Editing a nanobody against PqqD

The target is the pyrroloquinoline quinone biosynthesis peptide chaperone PqqD, from Pseudomonadota: MKNTSVTLHSVPRLKPHMRLRLDKVRNVWSIQAPEKMFVLDAPSHAIASRCTGETTVERIVEELHSIFSGADRDTIAEDVISQLQDFVDKGVVEI

The starting nanobody, numbered sequentially rather than by an antibody scheme, is: QVQLVESGGGLVQPGRSLRLSCAASGYTISNKLNAWYRQAPGKQRELVASIALFNYTEYADSVKGRFTISRDNGKNTVYLQMNSLKPEDTAVYYCNVDEYEYWGQGTQVTVSS

Modelled complex:
Amino acid sequence: MKNTSVTLHSVPRLKPHMRLRLDKVRNVWSIQAPEKMFVLDAPSHAIASRCTGETTVERIVEELHSIFSGADRDTIAEDVISQLQDFVDKGVVEI
Amino acid sequence: QVQLVESGGGLVQPGRSLRLSCAASGYTISNKLNAWYRQAPGKQRELVASIALFNYTEYADSVKGRFTISRDNGKNTVYLQMNSLKPEDTAVYYCNVDEYEYWGQGTQVTVSS
Repeated sequence: MKNTSVTLHSVPRLKPHMRLRLDKVRNVWSIQAPEKMFVLDAPSHAIASRCTGETTVERIVEELHSIFSGADRDTIAEDVISQLQDFVDKGVVEI
Repeated sequence: QVQLVESGGGLVQPGRSLRLSCAASGYTISNKLNAWYRQAPGKQRELVASIALFNYTEYADSVKGRFTISRDNGKNTVYLQMNSLKPEDTAVYYCNVDEYEYWGQGTQVTVSS
């Protein structure tokens, strides 16, 4: 098994069978997997939508810091890495 | 085993303040959605405040400017500071972690002269 710890240099991508879905009635985002769904709050959606395979975690942190200006950069970096590690562990994101 | 223990409820006069605490054990709250809900008799349970990643907060319109959610990751505890309390804030307040996953047993807040 590959050791896949998320770092600032990682370039995350949603796995091909995972899809972002908006429930327009409830205005709620989720990640749709073949047999389950992961509901996302605003910060989690902002992270997931940037998992394109084209953006480093460090750049994701910079972008999210500019959007979520009430939190300091270290908090955002810790939370982004932690959330991405959870996505990787659940098989939702690859790095 | 996850436990959420609410404290800080009670009877207070209108215009006063209370601070609710929810101490978590068996589960780390820092990177999860933490929320306070309330339910008054005969009414549906409603979201009061939430705090998510990046300390991103949301509030019900009825409490904006009066209530503040916060958390202390070192104590694994989430708080609700309730200022300028009104009789309509009377309810049982419930702590919730990870959206629908874990709930406390609730603490009564009564605002009455």

All structures and binding effects described here come from prediction, not from measurement.

What happens when step 1 makes the edits A52Y and F54M in the nanobody's CDR2? Result: the pair is strongly disfavored by the calculation. In the parent sequence, F54 lies against the target's P43, I47, L64, F68, I76, D79 and V80, and its backbone hydrogen-bonds to D79, while A52 only grazes the target's D41 and P43. The variant has no reliable pose, perhaps because methionine fits that largely hydrophobic patch poorly or tyrosine crowds its edge.

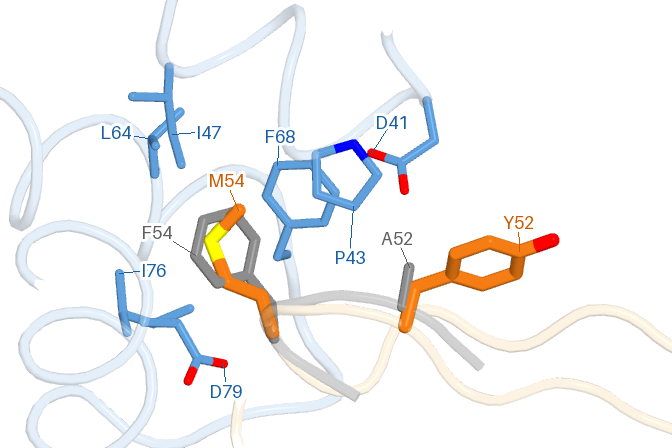
A52Y and F54M near target D41, P43, I47 and F68, with old side chains gray, new ones orange and target residues blue. Dashes in these pictures mark polar contacts in a single prediction; the description keeps to bonds found in a majority of the models.

Step 2 keeps a ring at position 54: how do L53S and F54Y fare? Result: they are predicted to diminish binding sharply. The parent's L53 rests on target P43, D79 and Q83, but the variant cannot be placed with confidence. Serine offers less nonpolar surface, and tyrosine may push a hydroxyl into greasy surroundings.

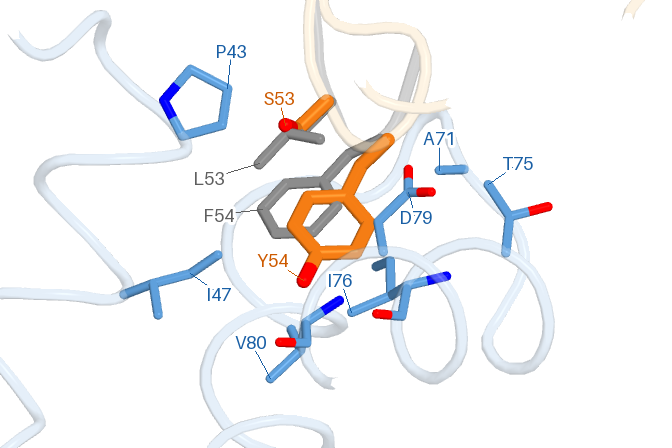
L53S and F54Y, overlaid on the parent pose, with target P43, I47, I76 and D79.

What about Y56M in CDR2 with E99V in CDR3, in step 3? Result: the variant scores about level with the parent sequence, which stays. Y56 covers target A42, P43 and F68, whereas methionine keeps only F68. The binder's N31 loses its hydrogen bond to target S82, and F54 loses target I47. New packing may compensate, with the binder's V99, N31 and L53 meeting target V39, Q83 and S44, respectively.

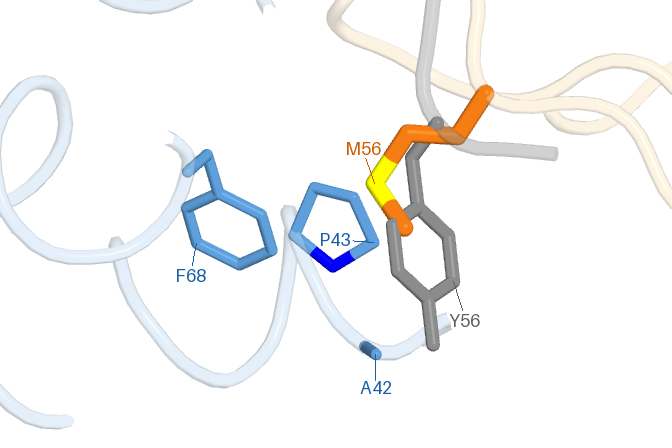
Y56M with target A42, P43 and F68.

How does step 4 do with L53A and Y56F? Result: predicted binding is essentially unchanged, and neither edit is kept. Alanine still touches target P43 and D79, though not Q83, and phenylalanine retains the tyrosine's partners. Neither leucine's full length nor the tyrosine hydroxyl appears essential.

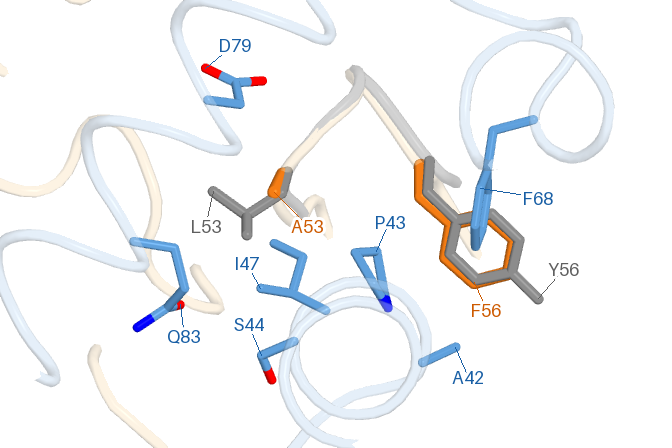
L53A and Y56F with target A42, P43, F68, D79 and Q83.

Step 5 brings in F54R and Y56I; what follows? Result: this variant scores far below the parent sequence. No dependable pose emerges. Arginine might seem a partner for target D79, but it would also carry charge toward L64, F68 and I76, and both aromatic rings are gone at once.

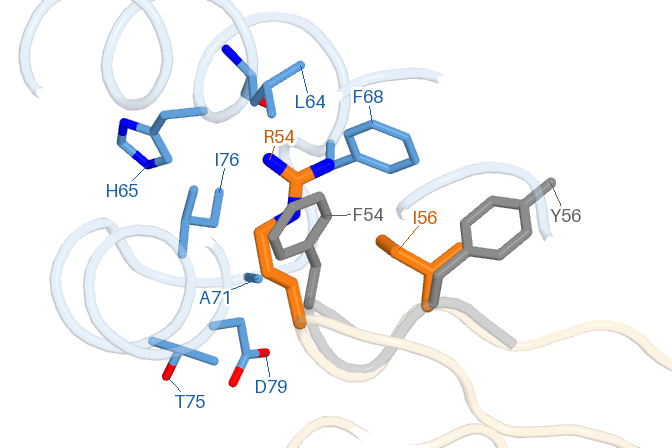
F54R and Y56I, overlaid on the parent pose, with target L64, F68, I76 and D79.

What do A52L and F54G do in step 6? Result: the calculation heavily disfavors them. The model finds no convincing arrangement. Glycine removes the binder's most widely connected side chain, and a larger residue at the peripheral position 52 seemingly cannot stand in for it.

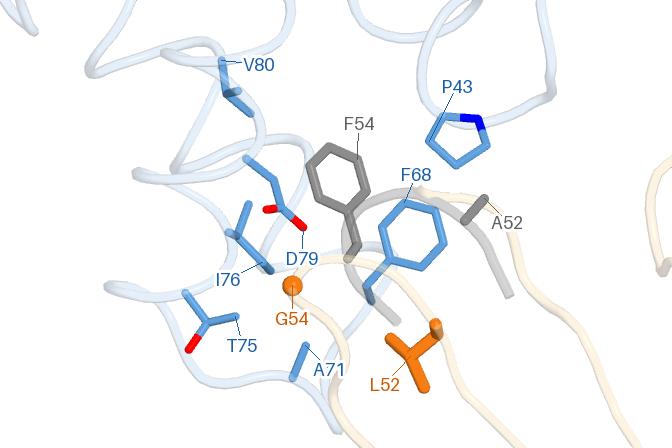
A52L and F54G with target P43, F68, I76 and V80.

Step 7 changes the residues flanking F54: how do L53Y and Y56Q compare? Result: they are predicted to diminish binding greatly. The pose is uncertain even with F54 present. Tyrosine may be too bulky beside target P43 and Q83, or glutamine too polar for A42 and F68.

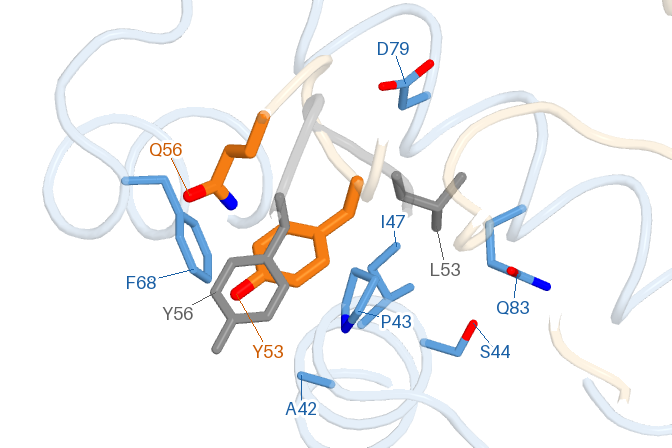
L53Y and Y56Q with target A42, P43, F68 and Q83.

What of N31T and L33H, in and beside CDR1, in step 8? Result: the calculation shows no real preference, so the parent sequence stands. N31 hydrogen-bonds to target S82 and L33 brushes target D41, while neither replacement makes a lasting contact. The S82 hydrogen bond therefore looks dispensable.

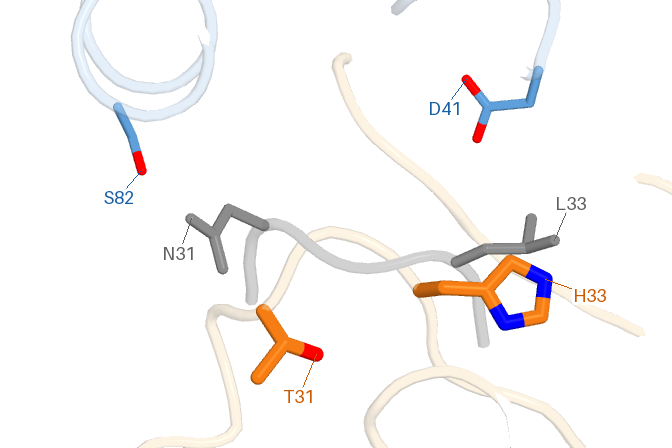
N31T and L33H with target D41 and S82.

In step 9, what comes of the ring swaps F54Y and Y56H? Result: the pair scores well below the parent sequence. As with the earlier F54Y variant, no trustworthy pose appears. Both rings become more polar, which plausibly suits the surface around target F68 and I76 badly, though tyrosine is never tested alone.

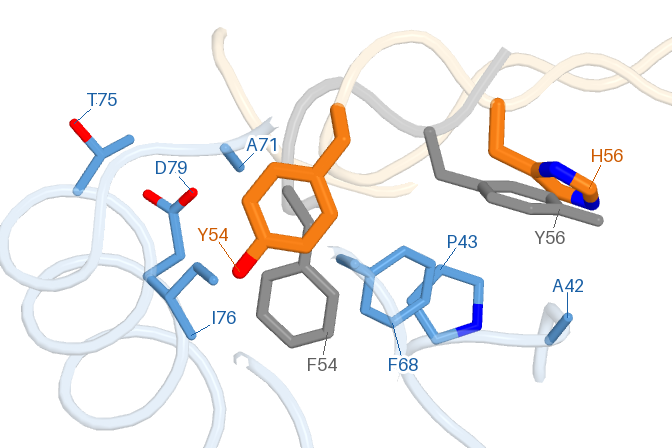
F54Y and Y56H with target A42, P43, F68 and I76.

Where do the CDR2 edits L53F and N55V take step 10? Result: predicted binding falls steeply, and the variant has no settled pose. A ring at 53 may crowd target P43, D79 and Q83, echoing L53Y. Alternatively, although N55 only skims target T75, a branched valine there could distort the loop that presents F54.

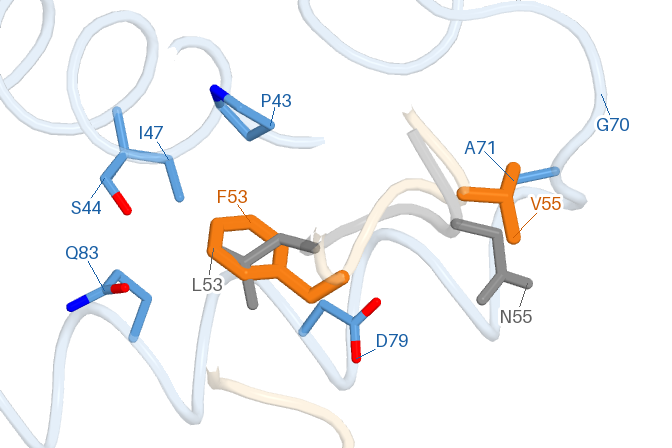
L53F and N55V with target P43, G70, A71, D79 and Q83.

How does step 11 turn out with F54S and Y56W? Result: the combination is strongly disfavored by the calculation, which cannot place it reliably. Small, polar serine would leave the patch around target I47, L64 and I76 uncovered, and a bigger ring at 56 apparently does not make up for that.

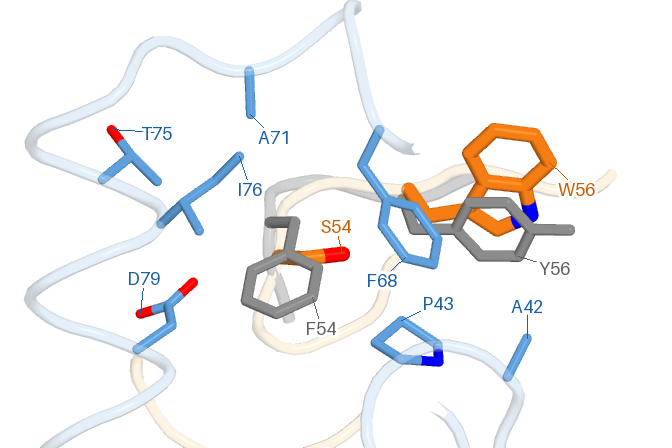
F54S and Y56W, overlaid on the parent pose, with target A42, P43, F68 and I76.

What is the effect of N31H in CDR1 and Y100F in CDR3, in step 12? Result: they are predicted to boost binding, and this variant becomes the parent sequence. Where asparagine reached only target S82, histidine lies against E78, D79 and S82 and hydrogen-bonds to D79. A polar ring that can donate a hydrogen bond suits this acidic stretch of helix. Position 100 has no persistent contact before or after, so H31 is the likelier contributor, but the edits are not tested apart.

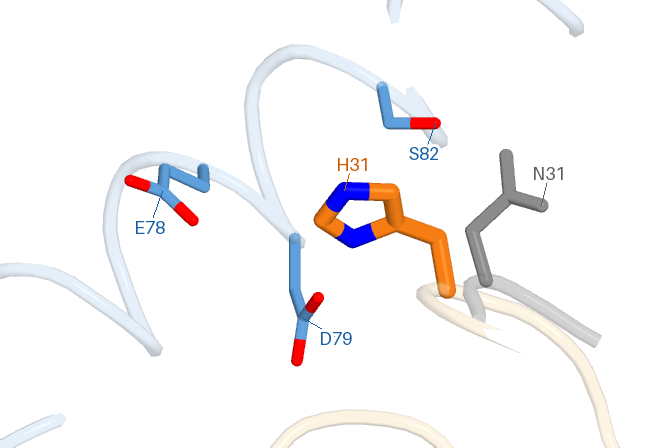
N31H with target E78, D79 and S82.

How do L53E and F54I fare in step 13? Result: they score far below the new parent sequence, with no credible pose. Glutamate would put a negative charge beside target D79, while isoleucine lacks the broad, flat face of F54. Either could be responsible.

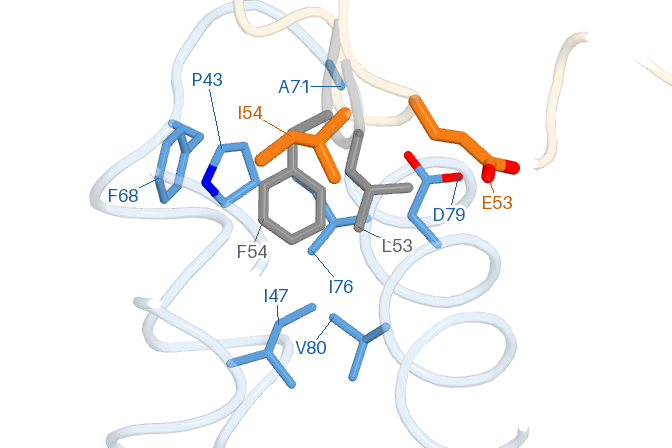
L53E and F54I, overlaid on the parent pose, with target P43, I47, I76 and D79.

Step 14 pairs F54I with Y56F; what then? Result: the calculation again strongly disfavors the variant. This time there is a pose to inspect. I54 keeps target P43, F68, I76 and the backbone hydrogen bond to D79, but no longer reaches I47, L64 or V80, and the binder's H31 slips off target E78. F56 holds its contacts and was tolerated in step 4, which points to the shorter reach of isoleucine. Hydrophobicity alone seems insufficient at 54.

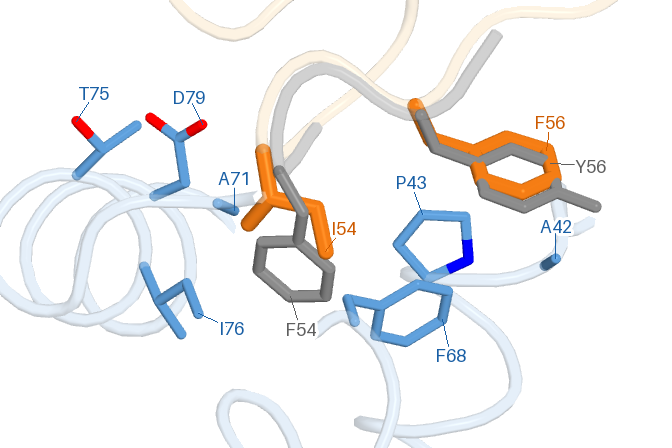
F54I and Y56F with target A42, P43, F68, I76 and D79.

What does step 15 yield with L33R, beside CDR1, and E101D in CDR3? Result: the pair is favored by the calculation and is carried into the parent sequence. The contacts do little to explain this. R33 just reaches target D41, where L33 had no stable contact in this parent, and position 101 has none either way. The binder's H31 even loses its packing on target D79, though the hydrogen bond remains. Attraction between arginine and aspartate is plausible but unproven.

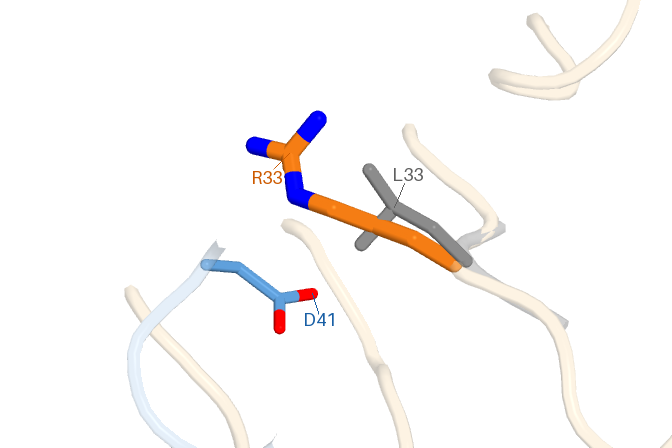
L33R with target D41.

How about L53G and Y56W in step 16? Result: the variant scores below the parent sequence. Tryptophan meets the same target residues as tyrosine, A42, P43 and F68. Glycine, however, loses Q83 and hardly touches P43 or D79. That thinner packing, or a floppier loop, may be the cost.

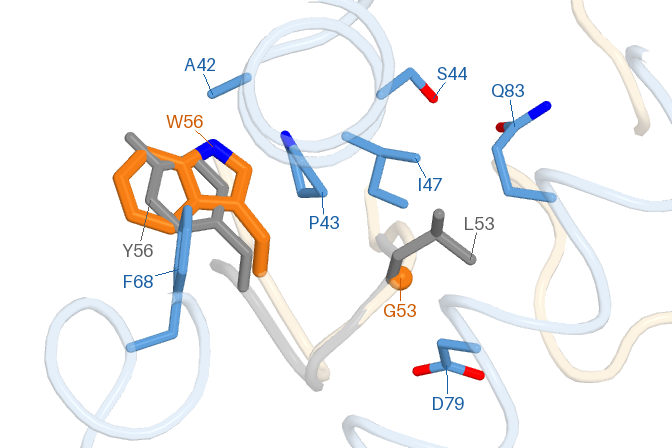
L53G and Y56W with target A42, P43, F68, D79 and Q83.

What happens with A52L and E99N in step 17? Result: they are predicted to diminish binding. Leucine packs against target D41 and P43, which alanine only grazed, and position 99 has no steady partner in either form. Extra contact need not help: leucine may shield the charged D41 from water, although the CDR3 edit could also matter.

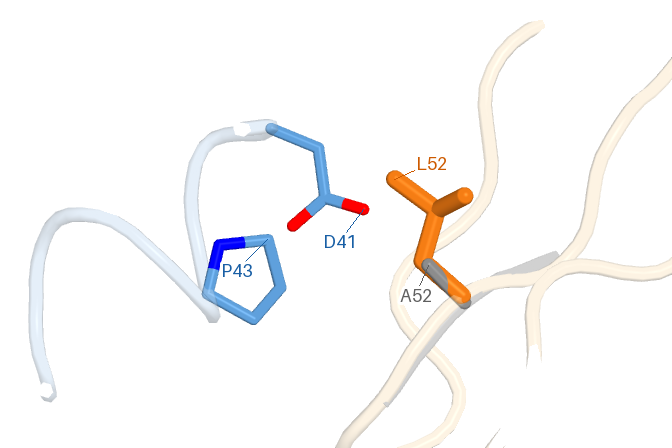
A52L with target D41 and P43.

The best design overall comes from step 15 and carries N31H, L33R, Y100F and E101D. It scores far above the starting nanobody, and its predicted interface is moderately confident: QVQLVESGGGLVQPGRSLRLSCAASGYTISHKRNAWYRQAPGKQRELVASIALFNYTEYADSVKGRFTISRDNGKNTVYLQMNSLKPEDTAVYYCNVDEFDYWGQGTQVTVSS

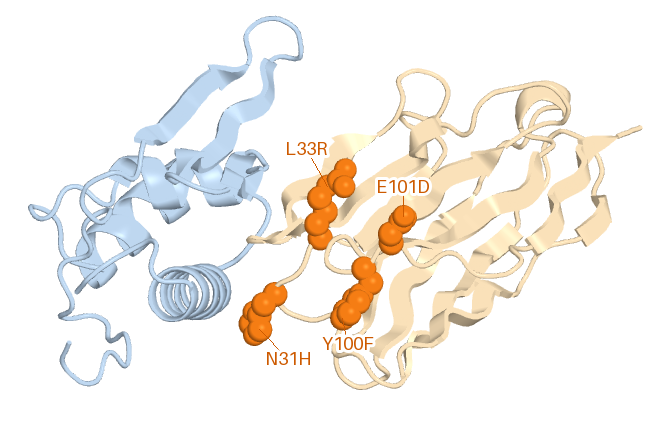
The final complex, with the target pale blue, the binder pale orange and side chains that differ from the start as orange spheres.

The predictions favor a binder built around phenylalanine at 54, spanning target P43, I47, L64, F68, I76 and V80, with a backbone hydrogen bond to D79. Every variant that replaces it scores far lower, although each also carries a second edit. Beside it, position 53 suits a modest aliphatic side chain against target P43, D79 and Q83: leucine, or perhaps alanine. Variants with glycine, serine, glutamate or an aromatic ring there all fall behind. Position 56 suits a largely nonpolar cover for target A42, P43 and F68, with tyrosine retained and phenylalanine or methionine apparently tolerated.

Around that core, the calculation favors histidine at 31, facing target E78, D79 and S82, and arginine at 33, near target D41. Each arrives with a CDR3 edit, so its individual share is uncertain. The predictions argue for keeping alanine at 52 and asparagine at 55, and above all against shrinking the ring at 54 or making it polar.